Designing a minibinder for a Meloidogyne C-type lectin domain

A phenylalanine on one of the target's loops meets the binder's last helix along several turns. Around it lie a tryptophan, a methionine and a largely hydrophobic helix face, with an arginine elsewhere in the site. The target is a C-type lectin domain-containing protein from Meloidogyne, the root-knot nematodes.

Target sequence, possibly one domain of the protein: MSIKIKYFLNKIIFFFFLFFNFVKNSKYNNQEYLVSEKENNFCENNWEYWPERHLCIKIFNEKIGWNVAEINCLYNQGHQISVKNIKENKYLENIARRVGGLIWLGAAQFGHLNNYMWTDGTPFYFTFWQNGIQPLFNPGKKCIKMNSLTGEWIQSCCRVAAPFVCQKPAFKINKLRNEERKEEFIQR

Starting minibinder, 64 residues: MSEELRKQFLGLSEKIKERFFSSLDPGEKKEFLSFLKTGDLTEKVWRIFDKFFFDYIYNNIKDF

Here is the predicted structure of the unmutated complex.
Amino acid sequence: MSIKIKYFLNKIIFFFFLFFNFVKNSKYNNQEYLVSEKENNFCENNWEYWPERHLCIKIFNEKIGWNVAEINCLYNQGHQISVKNIKENKYLENIARRVGGLIWLGAAQFGHLNNYMWTDGTPFYFTFWQNGIQPLFNPGKKCIKMNSLTGEWIQSCCRVAAPFVCQKPAFKINKLRNEERKEEFIQR
Amino acid sequence: MSEELRKQFLGLSEKIKERFFSSLDPGEKKEFLSFLKTGDLTEKVWRIFDKFFFDYIYNNIKDF
Repeated sequence: MSIKIKYFLNKIIFFFFLFFNFVKNSKYNNQEYLVSEKENNFCENNWEYWPERHLCIKIFNEKIGWNVAEINCLYNQGHQISVKNIKENKYLENIARRVGGLIWLGAAQFGHLNNYMWTDGTPFYFTFWQNGIQPLFNPGKKCIKMNSLTGEWIQSCCRVAAPFVCQKPAFKINKLRNEERKEEFIQR
Repeated sequence: MSEELRKQFLGLSEKIKERFFSSLDPGEKKEFLSFLKTGDLTEKVWRIFDKFFFDYIYNNIKDF
């Protein structure tokens, strides 16, 4: 049997294995799924709902550069995580402890003024710098990491690999149904 | 690491990939295509990624 035929057969078998396990899990968890759907129907599997922000978030333990981390989050139709206040910083710190060490935040210095900006476009007002002081500008360290043990931020070279957190909009089935009816009525 | 980076790049939308390649000069294209074929992640490939993706990300957020 040629290597190409074995390769295609393995891909087909792997695909059916994933599909079969998905269907089997759905049937076994039907009652659990209904309870989870009522409480957790806002995010896809393996993403966590953040009620306060109405976001789905996922921590990725793969250590990669900041720009590739952002591209990974864009591939998942989101951005790296942003932080707007101390409560959010604490929430993210608790998530970050699952991987330990330093994790990427979704901000970097951009433009000719080298201002910090969140990649999700939200205002960059809140900070939690180590020692309470924004670091001096360093063109070699334009990105931000959070210390998972303290929640404090440090500037970092954007190529020094770290785990990252993606965010994306949460999904509301009932809200989408109401929005669809409203749109149909208005379009008349 | 380099295999995962290659996979993630190839999984991007065709619009993003087209804009990426159109930003490269011929020498950069040759180097990046070699990376896609071999998985050999050189310093020049990293510079190509940094330049494009920082500019791309900035252009997507500067109008907020």

All structures and binding outcomes here are computational predictions, and none is measured. Each mutant makes one or two changes to the binder and is compared with the parent sequence, meaning the best design so far.

1. What happens with Phe32 to Leu in helix 3 and Ile57 to Arg in helix 4? Result: the mutant is less likely to bind, by the model. Phe32 has no lasting contact, but Ile57 nestles against the target's Trp66, Glu70, Phe110 and Thr119. The mutant cannot be placed reliably. A long, charged side chain plausibly suits this aromatic patch poorly, although the change at 32 may also matter. The parent sequence stays.

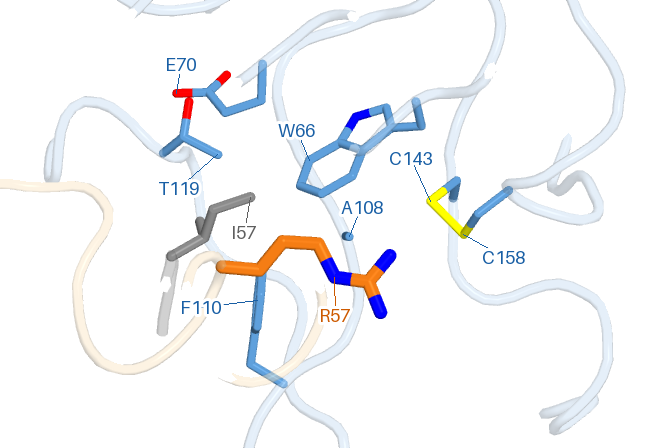
Ile57 to Arg, laid onto the parent's pose near target Trp66, Glu70 and Phe110, with the old side chain gray, the new one orange and target residues blue. Each close-up shows one of several predicted models, with close polar atoms joined by dashes; only those that persist from model to model count as bonds in the text.

2. What if Ile57 to Arg comes with Gln8 to Ala, in helix 1? Result: binding is again less likely in the model. Alanine shortens a side chain that rests on target Asn72, and no dependable complex emerges. Suspicion falls on Arg57, shared with the previous mutant, though neither isolates it. Both changes are dropped.

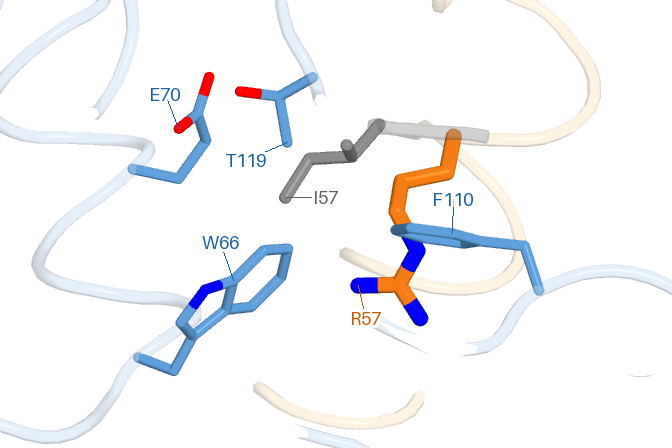
Ile57 to Arg, overlaid on the parent's pose beside target Trp66, Glu70, Phe110 and Thr119.

3. How do Leu12 to Val, in a loop, and Tyr58 to Gln, in helix 4, fare? Result: the model rates this pair less likely to bind. Leu12 only grazes target Ile71 and Tyr75, whereas Tyr58 lies against target Phe110 and Met117. The mutant's placement is uncertain, but glutamine may be a poor substitute for a broad ring on these nonpolar neighbours. Neither change is kept.

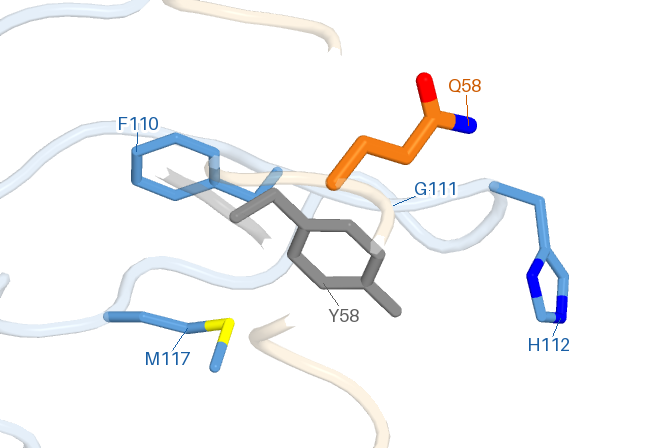
Tyr58 to Gln, laid onto the parent's pose near target Phe110, His112 and Met117.

4. What does Asp50 to Leu, in helix 4, do alone? Result: it lowers the modelled likelihood of binding. Asp50 forms a hydrogen bond with target Asn67, which a leucine side chain cannot make. The model settles on no clear arrangement, suggesting that this spot needs a polar partner. Asp50 stays.

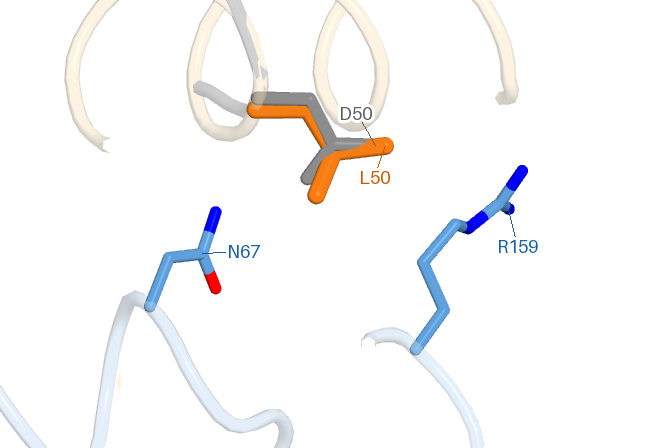
Asp50 to Leu, overlaid on the parent's pose with target Asn67 and Arg159.

5. What about Glu43 to Phe with Phe54 to Leu, both in helix 4? Result: this mutant is predicted to be less likely to bind. Glu43 makes a salt bridge with target Arg159, and Phe54 sits among target Trp66, Ala108, Phe110 and Cys158. Removing either the charge or the ring could be responsible, and there is no reliable structure to inspect. The parent sequence stands.

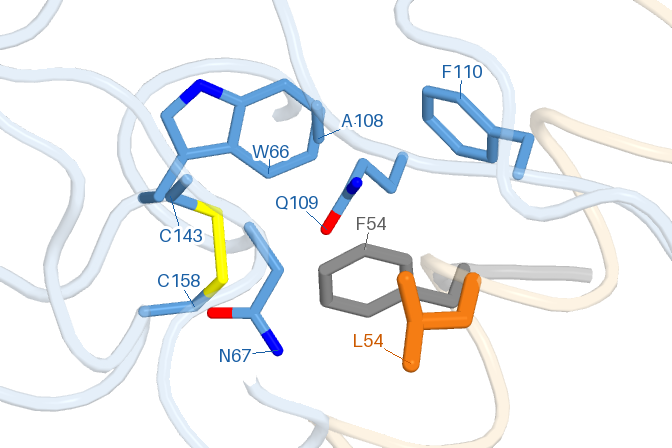
Phe54 to Leu, laid onto the parent's pose among target Trp66, Ala108, Phe110 and Cys158.

6. How does helix 4 respond to Glu43 to Asp and Asn60 to Arg? Result: by the model, binding is about as likely as before. The shorter acid loses the salt bridge to target Arg159. Arg60 brushes target Leu74, where asparagine had no regular partner, and binder Phe49 gains contact with target Val68. Either the bridge is dispensable or the gains offset it. The parent sequence is retained.

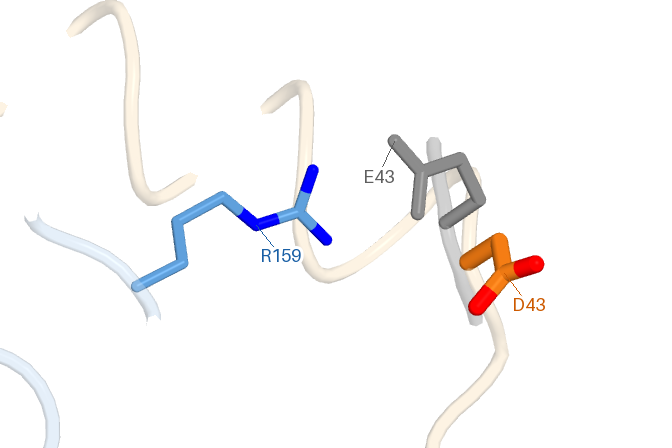
Glu43 to Asp, shown with target Arg159.

7. What follows from Arg47 to Glu, in helix 4? Result: the model finds the mutant far more likely to bind, and it becomes the parent sequence. Arg47 has no persistent contact, and Glu47 only just reaches target Arg159. The likely explanation is electrostatic, since swapping a positive charge for a negative one near an arginine can help without close packing. Elsewhere, binder Tyr56 gains target Ile71, and Ile57 gains target Asn67. Binder Gln8 shifts from target Asn72 to Val68, while binder Met1 and Leu5 let go of target Ile64 and Val68, respectively.

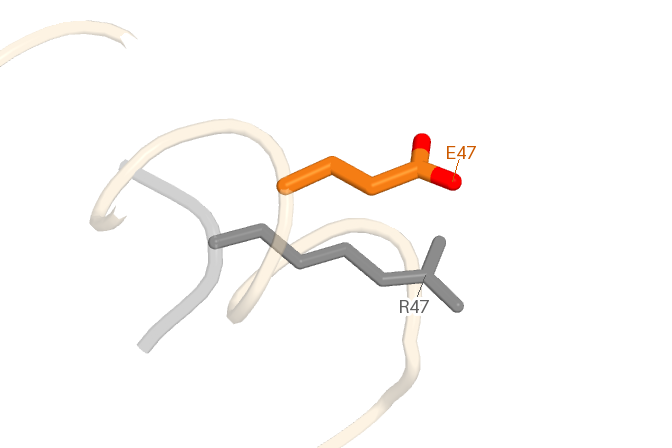
Arg47 to Glu, with no target residue close enough to be drawn.

8. What is the effect of Asp50 to Asn? Result: binding becomes far less likely, according to the model. In the current parent sequence, Asp50 both hydrogen-bonds to target Asn67 and pairs with target Arg159. Asparagine keeps the shape and polarity but lacks the charge, and the mutant has no trustworthy placement. Together with the leucine mutant, this points to the carboxylate itself, which is kept.

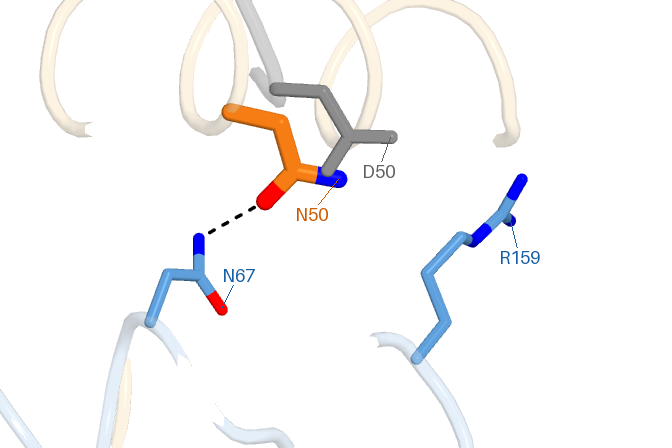
Asp50 to Asn, beside target Asn67 and Arg159.

9. Where do Gln8 to Ile and Tyr58 to Glu lead? Result: to a mutant far less likely to bind, by the model. Gln8 touches target Ile64 and Val68, while Ile8 meets Val68, Ile71 and Tyr75, with a backbone hydrogen bond to the last. Binder Met1 also regains target Ile64. Glu58, however, keeps target Phe110 and loses Met117. A charge on that nonpolar patch may outweigh the added contacts, though the changes are not separated. Neither carries forward.

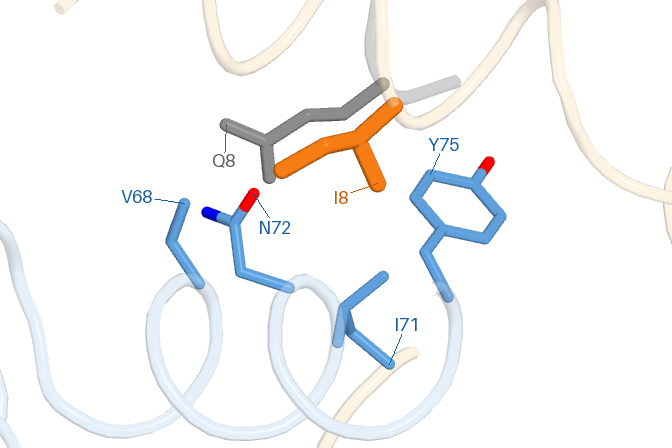
Gln8 to Ile near target Val68, Ile71, Asn72 and Tyr75, with the old binder laid onto the new pose.

10. How does Ser13 to Arg, in a loop, compare? Result: the computed chance of binding falls sharply. Ser13 lies against target Tyr75 and makes a backbone hydrogen bond to it. With arginine, the model cannot position the binder with confidence, perhaps because this close approach tolerates little bulk or charge. The change is discarded.

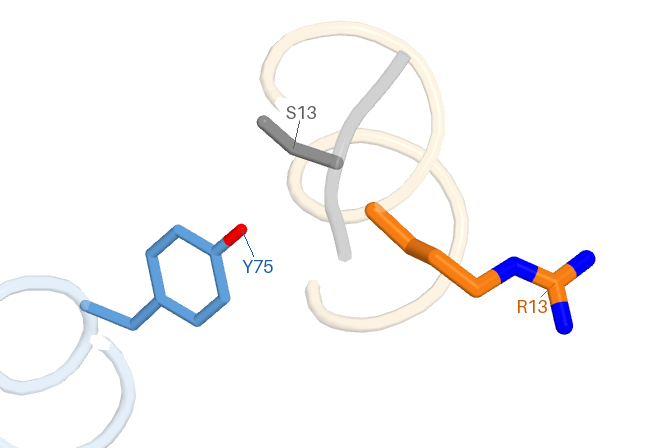
Ser13 to Arg, overlaid on the parent's pose next to target Tyr75.

11. What comes of Gln8 to Leu plus Asn60 to Phe? Result: the model judges binding far less likely. In the parent sequence, Gln8 rests on target Ile64 and Val68, and Asn60 on target Leu74. Hydrophobic replacements look reasonable for such partners, yet no convincing complex forms. The contacts do not explain this outcome, and the parent sequence remains.

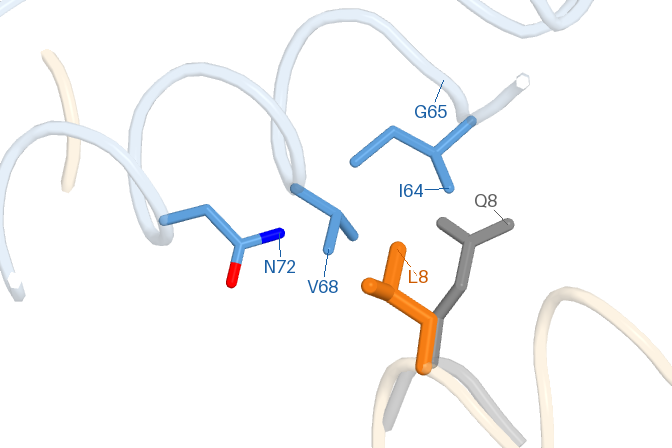
Gln8 to Leu, laid onto the parent's pose near target Ile64, Gly65, Val68 and Asn72.

12. What do Ile57 to Arg and Asn59 to Pro do in helix 4? Result: they leave the design far less likely to bind in the model. Ile57 contacts target Trp66, Asn67, Glu70, Ile71 and Phe110, while Arg57 holds none of them. The binder sits differently, with the previously unengaged position 59 now on target Phe110 and Met117. Lost packing and proline's tendency to disrupt helices could both contribute. Neither change survives.

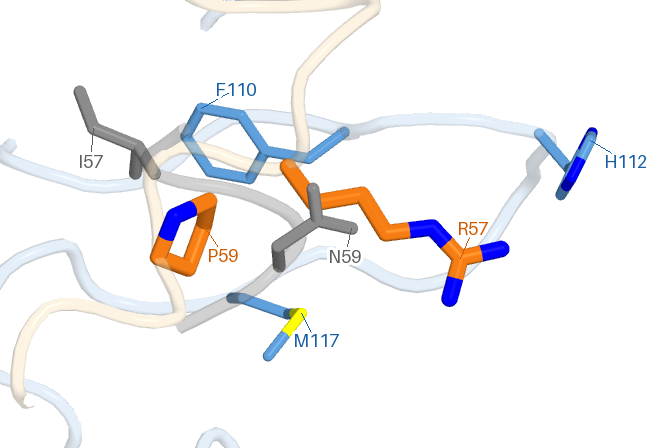
Ile57 to Arg and Asn59 to Pro with target Phe110, His112 and Met117, the old binder laid onto the new pose.

13. How about Glu43 to Arg with Tyr58 to Met? Result: a much lower likelihood of binding is predicted. Arg43 puts a like charge in place of an acid paired with target Arg159, and Met58 removes the ring covering target Phe110 and Met117. Either could account for the poorly defined complex. The parent sequence is unchanged.

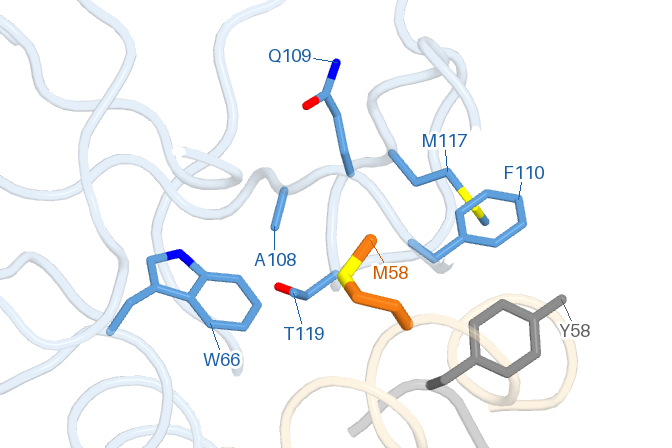
Tyr58 to Met, among target Trp66, Phe110, Met117 and Thr119.

14. What happens with Ser13 to Pro and, in helix 4, Trp46 to Asp? Result: this mutant is more likely to bind, by the model, and becomes the parent sequence. Pro13 stays against target Tyr75 without serine's backbone hydrogen bond. Where Trp46 leans on target Arg159, Asp46 makes a salt bridge and a backbone hydrogen bond. Binder Leu5 also reaches that arginine, and binder Phe64 gains target Gln167 and Lys168. Meanwhile, Glu43 loses its bridge and Ile57 loses target Ile71. A stiffer loop or the new charge pairing might help, but neither is tested alone.

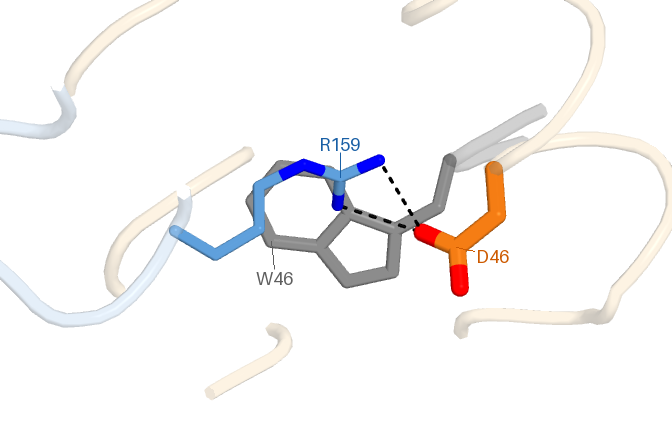
Trp46 to Asp, beside target Arg159.

15. What is the outcome of Leu12 to Trp and Phe54 to Val? Result: the model considers the pair far less likely to bind. Leu12 now rests on target Ile71, and Phe54 on target Trp66, Asn67, Phe110 and Cys158. Tryptophan may crowd the first spot, while valine, which favors helices less, may underfill the second. With no reliable placement, both ideas remain inferences. Both changes are dropped.

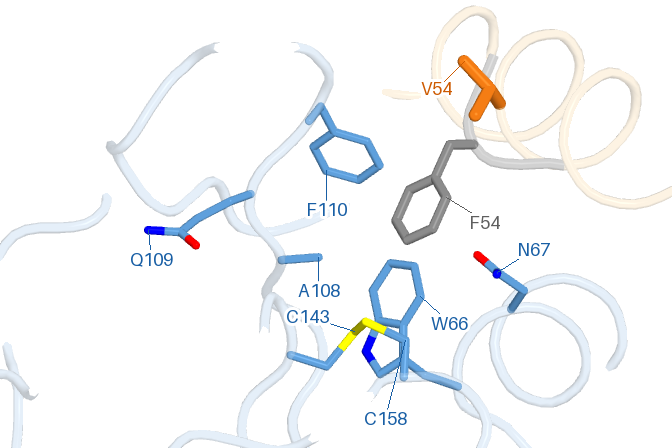
Phe54 to Val, among target Trp66, Asn67, Phe110 and Cys158.

16. What about Asp40 to Lys, in a loop, with Asp46 to Trp? Result: binding is more likely, according to the model, and this mutant takes over as the parent sequence. Position 40 has no sustained contact with either side chain. The restored Trp46 trades aspartate's polar bonds for packing against target Arg159, and binder Glu43 recovers its salt bridge as Leu5 withdraws. Flanking the arginine with a ring and acids may be favorable, or Lys40 may act indirectly. Either way, it is unsafe to credit Asp46 for the gain in mutant 14.

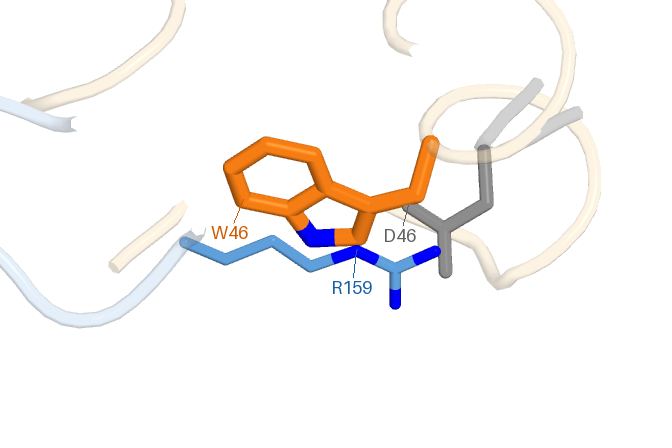
Asp46 to Trp, beside target Arg159.

17. How do Phe54 to Asn and, at the binder's tail, Phe64 to Lys fare? Result: the modelled likelihood of binding is about the same. Asn54 replaces aromatic packing with a hydrogen bond to target Asn67. Phe64 touches target Gly78, His79, Lys168 and Pro169, whereas Lys64 hydrogen-bonds to His79 and lies against it and Asp120. Binder Asn60 loses target Leu74. The new polar contacts may compensate for the lost rings, and the parent sequence stays.

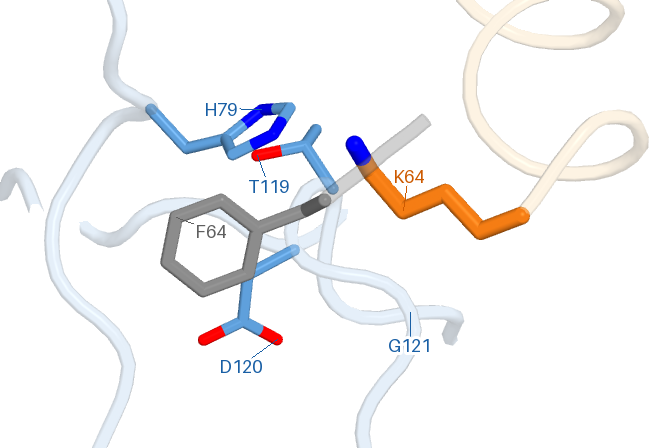
Phe64 to Lys near target His79, Thr119, Asp120 and Gly121, with the old binder laid onto the new pose.

The best design overall is mutant 16, which the model rates far more likely to bind than the start, with a confidently predicted interface. It carries Ser13 to Pro, Asp40 to Lys and Arg47 to Glu.

Final sequence: MSEELRKQFLGLPEKIKERFFSSLDPGEKKEFLSFLKTGKLTEKVWEIFDKFFFDYIYNNIKDF

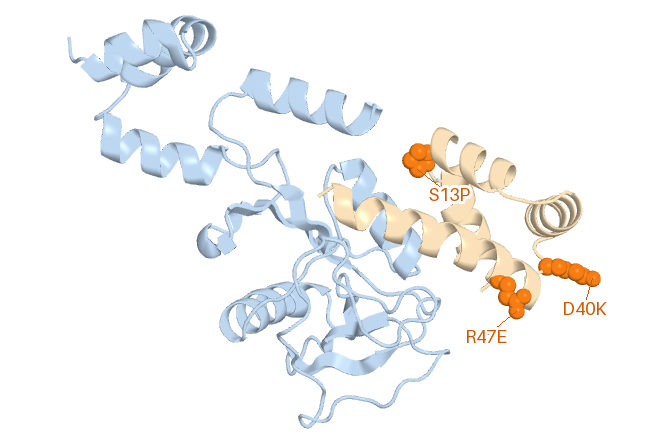
The final complex, with the target pale blue, the binder pale orange and the side chains that differ from the start as orange spheres.

The predictions favor a binder whose helix 4 carries most of the interface and presents acids toward target Arg159. The clearest evidence comes from single changes: glutamate far outranks arginine at binder position 47, and aspartate at 50 outranks both leucine and asparagine. Binder Glu43 and Trp46 complete the arginine's surroundings, although designs can fare well without the former's salt bridge or the latter's ring.

Over the target's Trp66, Phe110 and Met117, the favored designs keep Ile57, Tyr58 and the untested Ile61. Every mutant that alters 57 or 58 fares worse, always alongside a second change. Position 54 need not be aromatic: asparagine is tolerated when paired with Lys64, whereas the pairs containing leucine or valine there lose ground.

Along the target helix bearing Val68, Ile71 and Tyr75, the best design offers Leu12, Ile16, Phe49, Phe53 and Tyr56, with a compact proline at 13. The predictions argue against arginine at 13 or 47, against neutralizing Asp50 and, less directly, against charges at 57 or 58. They also give no support to making Gln8 or Asn60 more hydrophobic simply because their target neighbours are.